The target is an ABM domain-containing protein from Actinomycetota, and the sequence here may be a single domain of a longer chain. The binder is an antibody Fv, the paired variable domains of a heavy chain and a light chain, each of which reaches its target mainly through three loops called CDRs.

Target sequence: MVLEVTLIDVLPGRDGDFLEAYRLARPLIAGADGCRSVRVKRGTEASTRFLLLVEWDSIEAHEQNFRRTERFAQWRASIATTLAQPPLAEYFTDVIPDDARPHPDHDFFAA

Starting binder, heavy chain then light chain: VH: EVQLLESGGGLVQPGGSLRLSCAASGFTFSGYVMSWVRQAPGKGLEWVSAISGLGGTPYYADSVKGRFTISRDNSKNTLYLQMNSLRAEDTAVYYCAKLPASDGYWGQGTLVTVSS VL: DIQMTQSPSSLSASVGDRVTITCRASQSVFQFLNWYQQKPGKAPKLLIYAADNLESGVPSRFSGSGSGTDFTLTISSLQPEDFATYYCQQWDDDGYITFGQGTKVEIK

Structure prediction before any mutation:
């Protein structure tokens, strides 16, 4: 399992438009085979900077089931006009296994 | 204010190696894609390489792939370019650039001359 | 790879002229096209990002337009300090970057 981290920079004044587009388009990512979760966070220093966090079964799942498919084309089309530059995905893996708590609905980030 | 300062250029023989550095300040370095762009004497701009901020994913132009290695040290706010197997056609001014989200910046450049 | 073709390669113009430079991509780059100015002996300077967004501190006589494959940089009234070489640059979804070959604007 890998975490996709994608920094998204939107055009000045377009943060609201991006968030609305994301809300409508999120199922394109979340519905892709091998996707486990999708979250977006706003930057505290710049209101036009966002962090897209997606858990995938593997890098291959992201590539084969989303990035190289019509789902990605639709996702990109929905947000593209709000972007200052193309977002680029990066992948991270665990260095220490996640806490395997018996309460998945309370597995909030500890920060 | 954003500042980028390249160093490490010089004269080297064909087949030799150089390591370029770019010291960055005035922004959250780890949050940005950084790039090397070169310009041969009397020629246009040619992209060389880029590296993503957090994960350090490298990208290379075909002309340098396998010979050049881009890297970054986010703890030192420094971008690097290791250049191996240098050729005469690598002779250029090498610029460090913060890729533009909304405020792109370039360093002053450092000259690399590859000559016998 | 996406090819970027600028036109013209050079032009001669007088102070006060309207100058138009075009850039064409071999396939769509959406609006992810930037324009740079470079004066002799200097580093390039960003003018326009995302096709039509003016960089802070850049005079309003500079403007950009276009999307997809065809883009234009316009200088509405050329000033003495605008004699320079201009480059377009695209940045694609896979992280690759390409510059146009440049357009030199010279005094007539």
């Amino acid at each position: 399992m890998v975490l996709e981290v994608t920094l998204i920079d939107v055009l000045p004044g377009r943060d609201g438009d991006f968030l609305e587009a994301y809300r409508l388009a999120r199922p394109l990512i979340a519905g892709a085979d091998g996707c486990r979760s999708v979250r977006v966070k706003r930057g505290t220093e710049a209101s036009t900077r966002f962090l897209l966090l997606v858990e995938w079964d593997s890098i291959e799942a992201h590539e084969q089931n989303f990035r190289r498919t019509e789902r990605f084309a639709q996702w990109r089309a929905s947000i593209a006009t709000t972007l200052a530059q193309p977002p680029l995905a990066e992948y991270f893996t665990d260095v220490i296994p996640d806490d395997a708590r018996p309460h998945p609905d309370h597995d909030f980030f500890a920060a | 204010e954003v500042q980028l300062l390249e160093s490490g250029g010089g004269l080297v023989q064909p087949g030799g190696s150089l390591r370029l550095s770019c010291a960055a300040s005035g922004f959250t370095f780890s949050g940005y894609v950084m790039s090397w762009v070169r310009q041969a004497p009397g020629k246009g701009l040619e992209w060389v390489s880029a590296i993503s901020g957090l994960g350090g994913t490298p990208y290379y132009a075909d002309s340098v792939k396998g010979r050049f290695t881009i890297s970054r040290d986010n703890s030192k706010n420094t971008l690097y370019l290791q250049m191996n197997s240098l050729r005469a056609e690598d002779t250029a001014v090498y610029y460090c650039a913060k890729l533009p989200a909304s405020d792109g910046y370039w360093g002053q450049g450092t000259l690399v001359t590859v000559s016998s | 790879d996406i090819q970027m073709t600028q036109s013209p390669s050079s032009l001669s113009a007088s102070v006060g002229d309207r100058v138009t430079i075009t850039c064409r991509a071999s396939q769509s780059v959406f609006q992810f096209l930037n324009w740079y100015q470079q004066k002799p002996g200097k580093a390039p300077k960003l003018l326009i990002y995302a096709a039509d967004n003016l960089e802070s501190g850049v005079p309003s006589r500079f403007s950009g337009s276009g999307s997809g494959t065809d883009f234009t940089l316009t200088i509405s009234s050329l000033q003495p300090e605008d004699f320079a070489t201009y480059y377009c640059q695209q940045w694609d979804d896979d992280g690759y970057i390409t510059f146009g070959q440049g357009t030199k604007v010279e005094i007539k």

Residues are numbered sequentially along each chain, not by an antibody scheme. Every structure and every binding outcome below is computed by a model; none has been measured in a laboratory.

The site on the target combines different surfaces. A helical face offers Arg67, Phe72, Ala73, Arg76, Ala77, Ala80 and Thr81. Beside it runs a mostly nonpolar loop from Leu83 to Ala89, with Leu11 close by. Strand residues Val5, Leu7, Arg49 and Glu90 complete the patch. In the starting model, the light chain covers the helix and much of the loop, while the heavy chain gathers around Glu90 and Arg49. Each step below tests one swap, or several together, on the incumbent, meaning the best design so far.

## Step 1: light-chain W91M

Given light-chain W91M, the model would expect binding that is improved, so the swap is carried forward. Position 91 is in CDR-L3. The original Trp91 lies against the target's Gln85 and Pro86; Met91 keeps Pro86 and reaches Leu88 instead. A slimmer, flexible side chain probably suits this proline-rich loop better than a bulky ring. Heavy-chain Leu54 loses its contact with the target's Leu7, yet the prediction still favors the change.

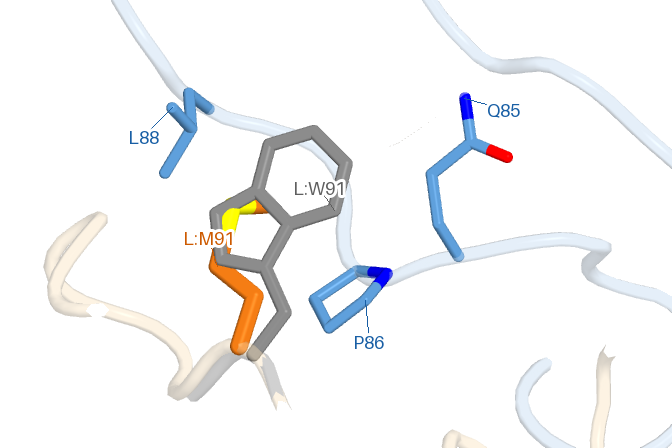
Light-chain W91M, with the old side chain in gray, the new one in orange, and the target's Gln85, Pro86 and Leu88 in blue. The close-ups each come from a single predicted structure, whose polar contacts are dashed; the text counts only contacts that most of the models share.

## Step 2: light-chain F30I

Introduced into the binder, light-chain F30I gives an affinity that is predicted to be severely compromised, and the incumbent stays. Phe30, in CDR-L1, rests on the target's Arg76 and Ala80 along the helix. With Ile30, the model no longer settles on a binding arrangement it trusts, so there are no new contacts to interpret. A likely reason is that Ile is smaller and lacks the flat aromatic face that can lie against an arginine.

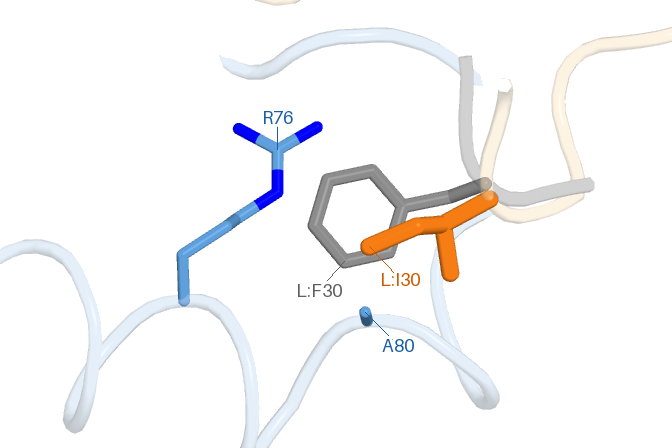
Light-chain F30I, shown with the target's Arg76 and Ala80.

## Step 3: light-chain M91Q

Light-chain M91Q against the incumbent: predicted to be about equivalent, so Met91 is retained. Gln91 still touches the target's Pro86 but gives up Leu88. Gln is polar where Met is not, but the two are similar in length and bulk, which may be why the exchange costs so little in the model.

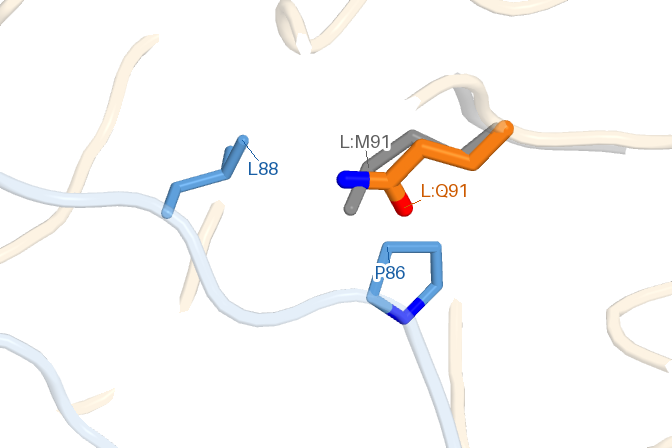
Light-chain M91Q, shown with the target's Pro86 and Leu88.

## Step 4: heavy-chain Y32F + heavy-chain G56T + light-chain F32S

Given heavy-chain Y32F + G56T with light-chain F32S, the model would expect binding that is diminished, and none of the three is kept. In CDR-H1, Phe32 sits on the target's Arg49 just as Tyr32 does. In CDR-H2, Thr56 keeps the backbone hydrogen bond to Glu90, adds one from its side chain, and touches Phe92.

The losses are on the light chain. Phe32, in CDR-L1, covers Leu83, Ala84, Gln85 and Pro86 of the target; Ser32 keeps only Pro86 and gains a hydrogen bond to Arg76. Neighboring light-chain Gln31 also loses its hydrogen bonds to the backbone of Ala80 and Leu83. The small, polar Ser probably gives up too much nonpolar contact, though the swaps were not separated.

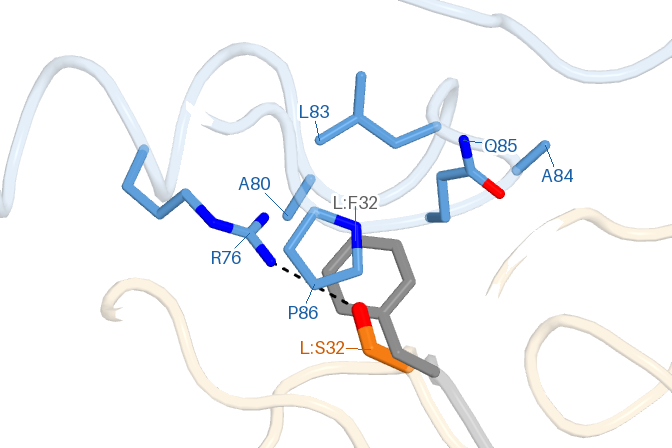
Light-chain F32S, shown with the target's Arg76, Ala80, Leu83, Ala84, Gln85 and Pro86.

## Step 5: light-chain Y49F

Introduced into the binder, light-chain Y49F gives an affinity that is predicted to be roughly conserved; the incumbent keeps Tyr49. This is a framework position, outside the CDRs, that nonetheless touches the target's Leu11. Phe49 makes the same contact, and heavy-chain Leu54 regains Leu7. The two side chains differ only by a hydroxyl, which makes no hydrogen bond to the target here, so a small effect is reasonable.

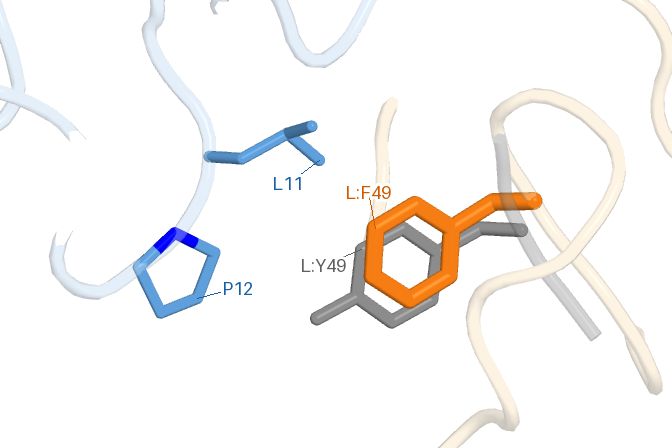
Light-chain Y49F, shown with the target's Leu11 and Pro12.

## Step 6: light-chain F30W + Q31V + Y49L

Light-chain F30W + Q31V + Y49L against the incumbent: predicted to be stronger, and all three swaps are carried forward. Trp30 lies on the target's Ala73, Arg76 and Ala77, where Phe30 touched Arg76 and Ala80. Val31 replaces Gln31's hydrogen bonds to the backbone of Ala80 and Leu83 with nonpolar contact on Ala80 and Thr81. Leu49 holds Leu11 and adds Ala84.

Elsewhere, heavy-chain Leu54 meets Leu7 and light-chain Asn53 meets Leu11, while light-chain Asp94 loses its salt bridge with Arg68 and light-chain Phe32 loses Ala84. The gain may come from greater nonpolar contact, but the model gives no way to divide it among the three.

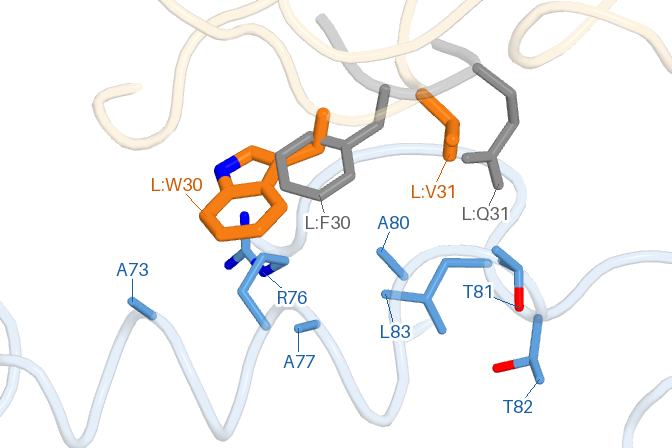
Light-chain F30W and Q31V, shown with the target's Ala73, Arg76, Ala77, Ala80, Thr81, Thr82 and Leu83.

## Step 7: light-chain L49R

Given light-chain L49R, the model would expect binding that is diminished, so Leu49 remains. Leu49 nestles against the target's Leu11 and Ala84. Arg49 only grazes Leu11 and Pro12 and loses Ala84. A charged side chain probably gains little from these nonpolar neighbors, and no salt bridge appears to compensate.

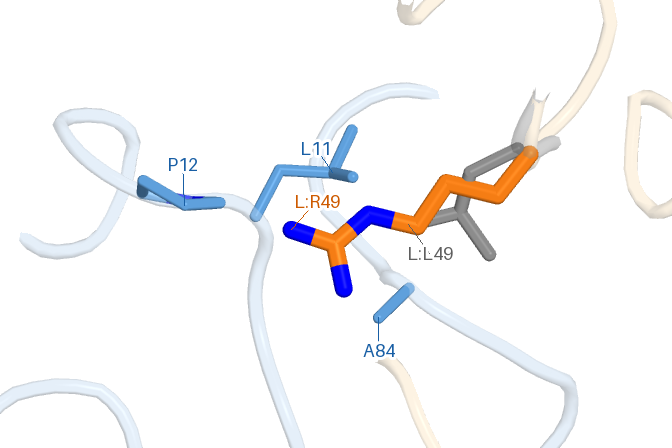
Light-chain L49R, shown with the target's Leu11, Pro12 and Ala84.

## Step 8: heavy-chain G31S + light-chain L49I + light-chain D93N

Introduced into the binder, heavy-chain G31S with light-chain L49I + D93N gives an affinity that is predicted to be about conserved, and the incumbent is unchanged. Ser31, in CDR-H1, keeps the backbone hydrogen bond to the target's Arg49. Ile49 keeps Leu11 but loses Ala84.

In CDR-L3, Asn93 retains the backbone hydrogen bond to Arg67 and the contact with Phe72. Being neutral, it exchanges Asp93's salt bridge with Arg76 for a hydrogen bond. That substitution may be adequate in the model, although a combined result could also hide small effects that cancel.

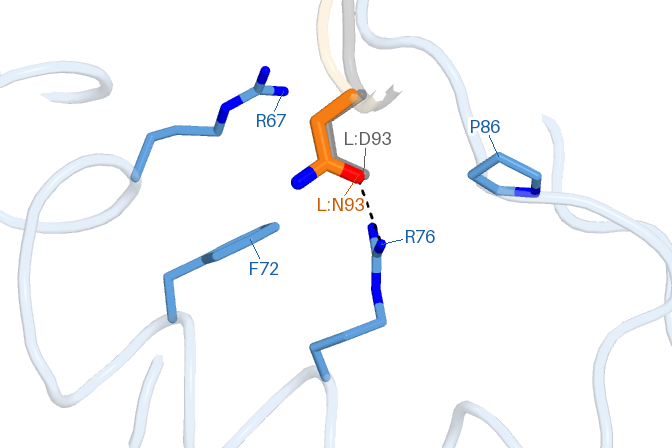
Light-chain D93N, shown with the target's Arg67, Phe72, Arg76 and Pro86.

## Step 9: heavy-chain L54Y

Heavy-chain L54Y against the incumbent: predicted to be about equivalent, so Leu54 stays. This CDR-H2 residue touches the target's Leu7, and Tyr54 does the same. Light-chain Met91 loses Leu88. Tyr is larger but still offers a broad, largely nonpolar ring, which probably explains why the contact survives.

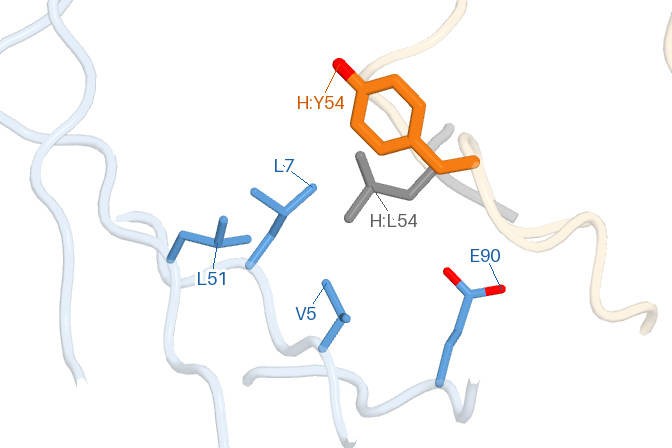
Heavy-chain L54Y, shown with the target's Val5, Leu7, Leu51 and Glu90.

## Step 10: light-chain D92W

Given light-chain D92W, the model would expect binding that is greatly diminished, and Asp92 is kept. Asp92, in CDR-L3, makes only slight contact with the target's Pro86, so its own contacts do not explain the size of the drop. With Trp92, the model finds no arrangement it can trust. One possibility is that so large a side chain does not fit in this crowded loop.

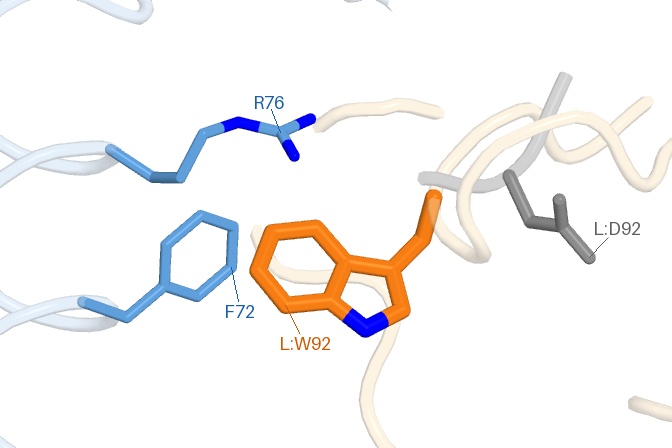
Light-chain D92W, shown with the target's Phe72 and Arg76.

## Step 11: heavy-chain G56S + light-chain F32Y + light-chain L49V

Introduced into the binder, heavy-chain G56S with light-chain F32Y + L49V gives an affinity that is predicted to be compromised; the incumbent stands. Around the target's Glu90 the picture looks richer: Ser56 bonds through both backbone and side chain, and heavy-chain Gly53 and Leu54 add backbone hydrogen bonds. Tyr32 gains a hydrogen bond to the backbone of Ala80 but no longer touches Arg76.

Against this, Val49 keeps Ala84 but loses Leu11, heavy-chain Leu54 loses Leu7, heavy-chain Thr57 loses its hydrogen bond to Glu90, and light-chain Val31 loses Thr81. The contacts do not settle which change matters most. The lesson is that added hydrogen bonds need not bring a better prediction.

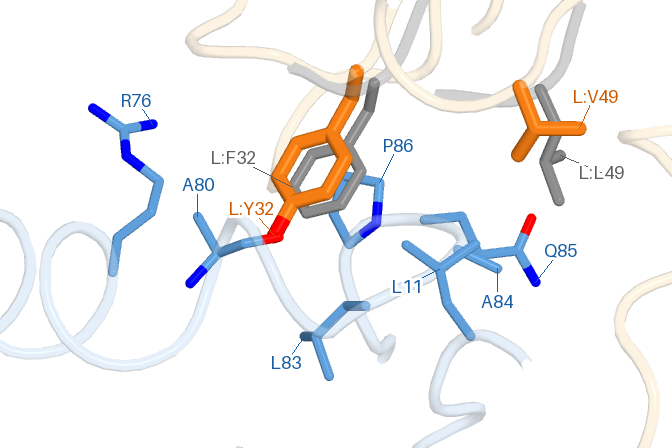
Light-chain F32Y and L49V, shown with the target's Leu11, Arg76, Ala80, Leu83, Ala84, Gln85 and Pro86.

## Step 12: heavy-chain T57V

Heavy-chain T57V against the incumbent: predicted to be about equivalent, so Thr57 remains. Thr57, in CDR-H2, hydrogen-bonds to the target's Glu90. Val57 is similar in size, but its nonpolar side chain cannot do so and only brushes the residue. Light-chain Met91 also loses Leu88. Heavy-chain Ser52 still bonds to Glu90, which may soften the loss.

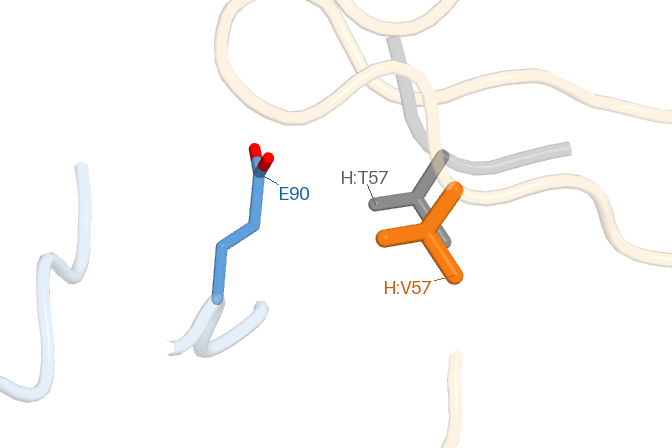
Heavy-chain T57V, shown with the target's Glu90.

## Step 13: heavy-chain S52K

Given heavy-chain S52K, the model would expect binding that is improved, and the swap is carried forward. Ser52, in CDR-H2, makes a hydrogen bond to the target's Glu90. Lys52 instead lies along Leu88 and Glu90, and its side chain hydrogen-bonds to the backbone of Ala89. Heavy-chain Leu54 and Thr57 gain backbone hydrogen bonds to Glu90, while heavy-chain Tyr59 loses Leu88. A long, positively charged side chain is a plausible match for a negatively charged glutamate.

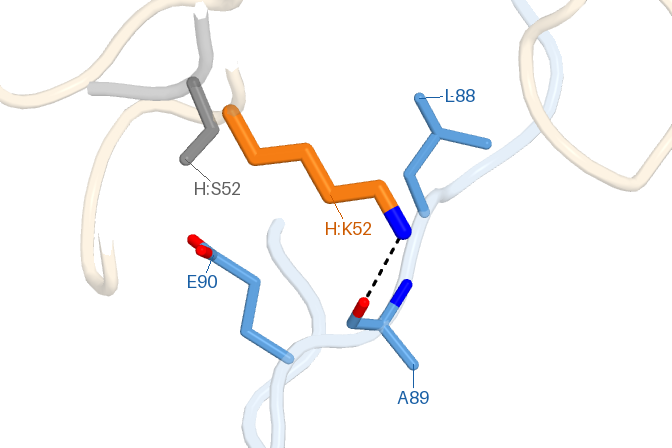
Heavy-chain S52K, shown with the target's Leu88, Ala89 and Glu90.

## Step 14: heavy-chain Y59F

Introduced into the binder, heavy-chain Y59F gives an affinity that is predicted to be about conserved, and Tyr59 stays. With Lys52 in place, Tyr59 makes only marginal contact with the target's Leu88, and Phe59 does no more. Removing a hydroxyl from a residue at the edge of the interface would be expected to matter little.

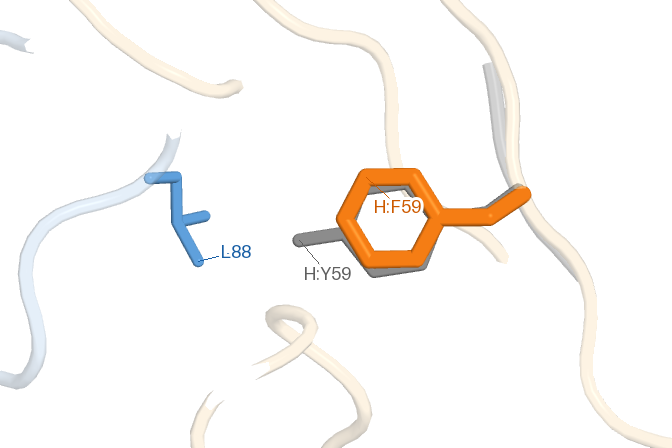
Heavy-chain Y59F, shown with the target's Leu88.

## Step 15: heavy-chain L54Q + G56L + T57P

Heavy-chain L54Q + G56L + T57P against the incumbent: predicted to be far weaker, and none is kept. Leu54 touches the target's Val5 and Leu7 and bonds to Glu90 through its backbone; Gln54 merely skims Glu90 and Phe92. Leu56 loses Gly56's backbone hydrogen bond to Glu90, Pro57 has no lasting contact, and heavy-chain Gly55 loses its backbone bond as well. Proline's restricted backbone may disturb the loop, but the three swaps cannot be told apart.

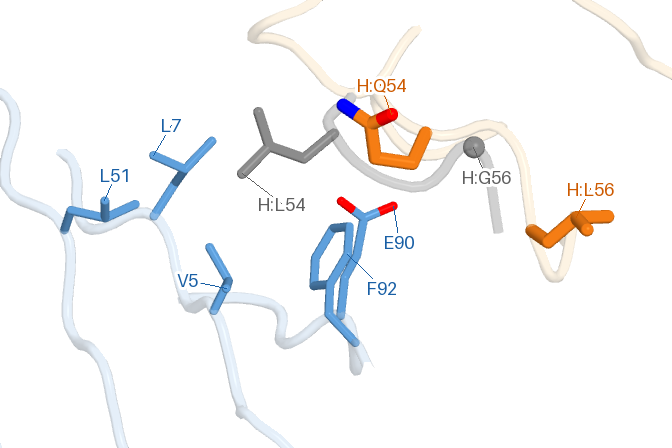
Heavy-chain L54Q and G56L, shown with the target's Val5, Leu7, Leu51, Glu90 and Phe92.

## The final design

The last incumbent is the overall best. It carries light-chain F30W, Q31V, Y49L and W91M and heavy-chain S52K, and is predicted to bind far more strongly than the starting design.

Final binder, heavy chain then light chain: VH: EVQLLESGGGLVQPGGSLRLSCAASGFTFSGYVMSWVRQAPGKGLEWVSAIKGLGGTPYYADSVKGRFTISRDNSKNTLYLQMNSLRAEDTAVYYCAKLPASDGYWGQGTLVTVSS VL: DIQMTQSPSSLSASVGDRVTITCRASQSVWVFLNWYQQKPGKAPKLLILAADNLESGVPSRFSGSGSGTDFTLTISSLQPEDFATYYCQQMDDDGYITFGQGTKVEIK

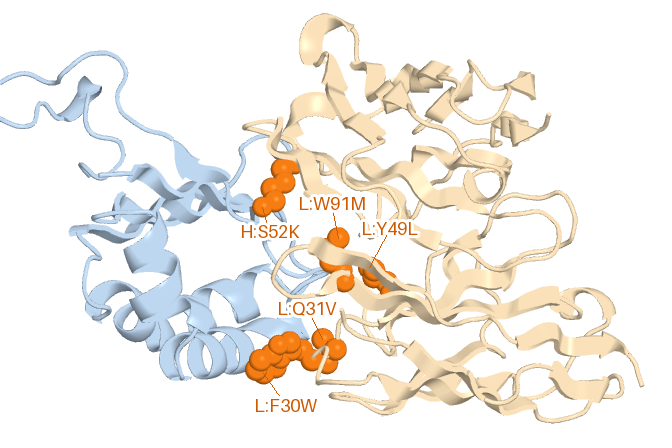
The whole final complex, with the target in pale blue, the binder in pale orange, and the side chains that differ from the start as orange spheres.

## What this target wants from a binder

On the helix, the predictions favor a large aromatic at light-chain position 30, against the target's Arg76 and its neighbors. Ile there is predicted to be very poor; Trp appears in a better design, but only alongside other swaps. Light-chain Phe32 is best left alone for now, since Ser and Tyr each appear in weaker combinations, though neither was tested by itself. Nearby, light-chain Asp93 and Asp94 supply negative charge to the target's Arg76 and Arg67. Asn at 93 seems tolerated within a mixed set, and 94 was never varied.

Against the target's Leu11 and Ala84, light-chain position 49 favors an uncharged, largely nonpolar side chain. Arg alone weakens the prediction, Phe matches Tyr, and Leu belongs to the best design. Ile sits in a neutral combination and Val in a weaker one, so their own effects remain uncertain. At light-chain position 91, by the target's Pro86, Met is favored over Trp, and Gln does about as well as Met. A bulky Trp at light-chain position 92 is one to avoid.

Around the target's Glu90, the clearest heavy-chain preference is Lys at position 52. Position 54 accepts Leu or Tyr against Leu7, while Gln appears only in a much weaker combination. Gly56 is a sensible residue to keep: Thr, Ser and Leu all occur in weaker designs, but always with other swaps. Position 57 tolerates Val in the earlier background, whereas Pro is suspect without being proven at fault. Overall, the predictions favor aromatic and nonpolar cover over the helix and loop, acidic residues facing the arginines, and a basic residue beside Glu90, with the CDR-H2 backbone left free to make its hydrogen bonds.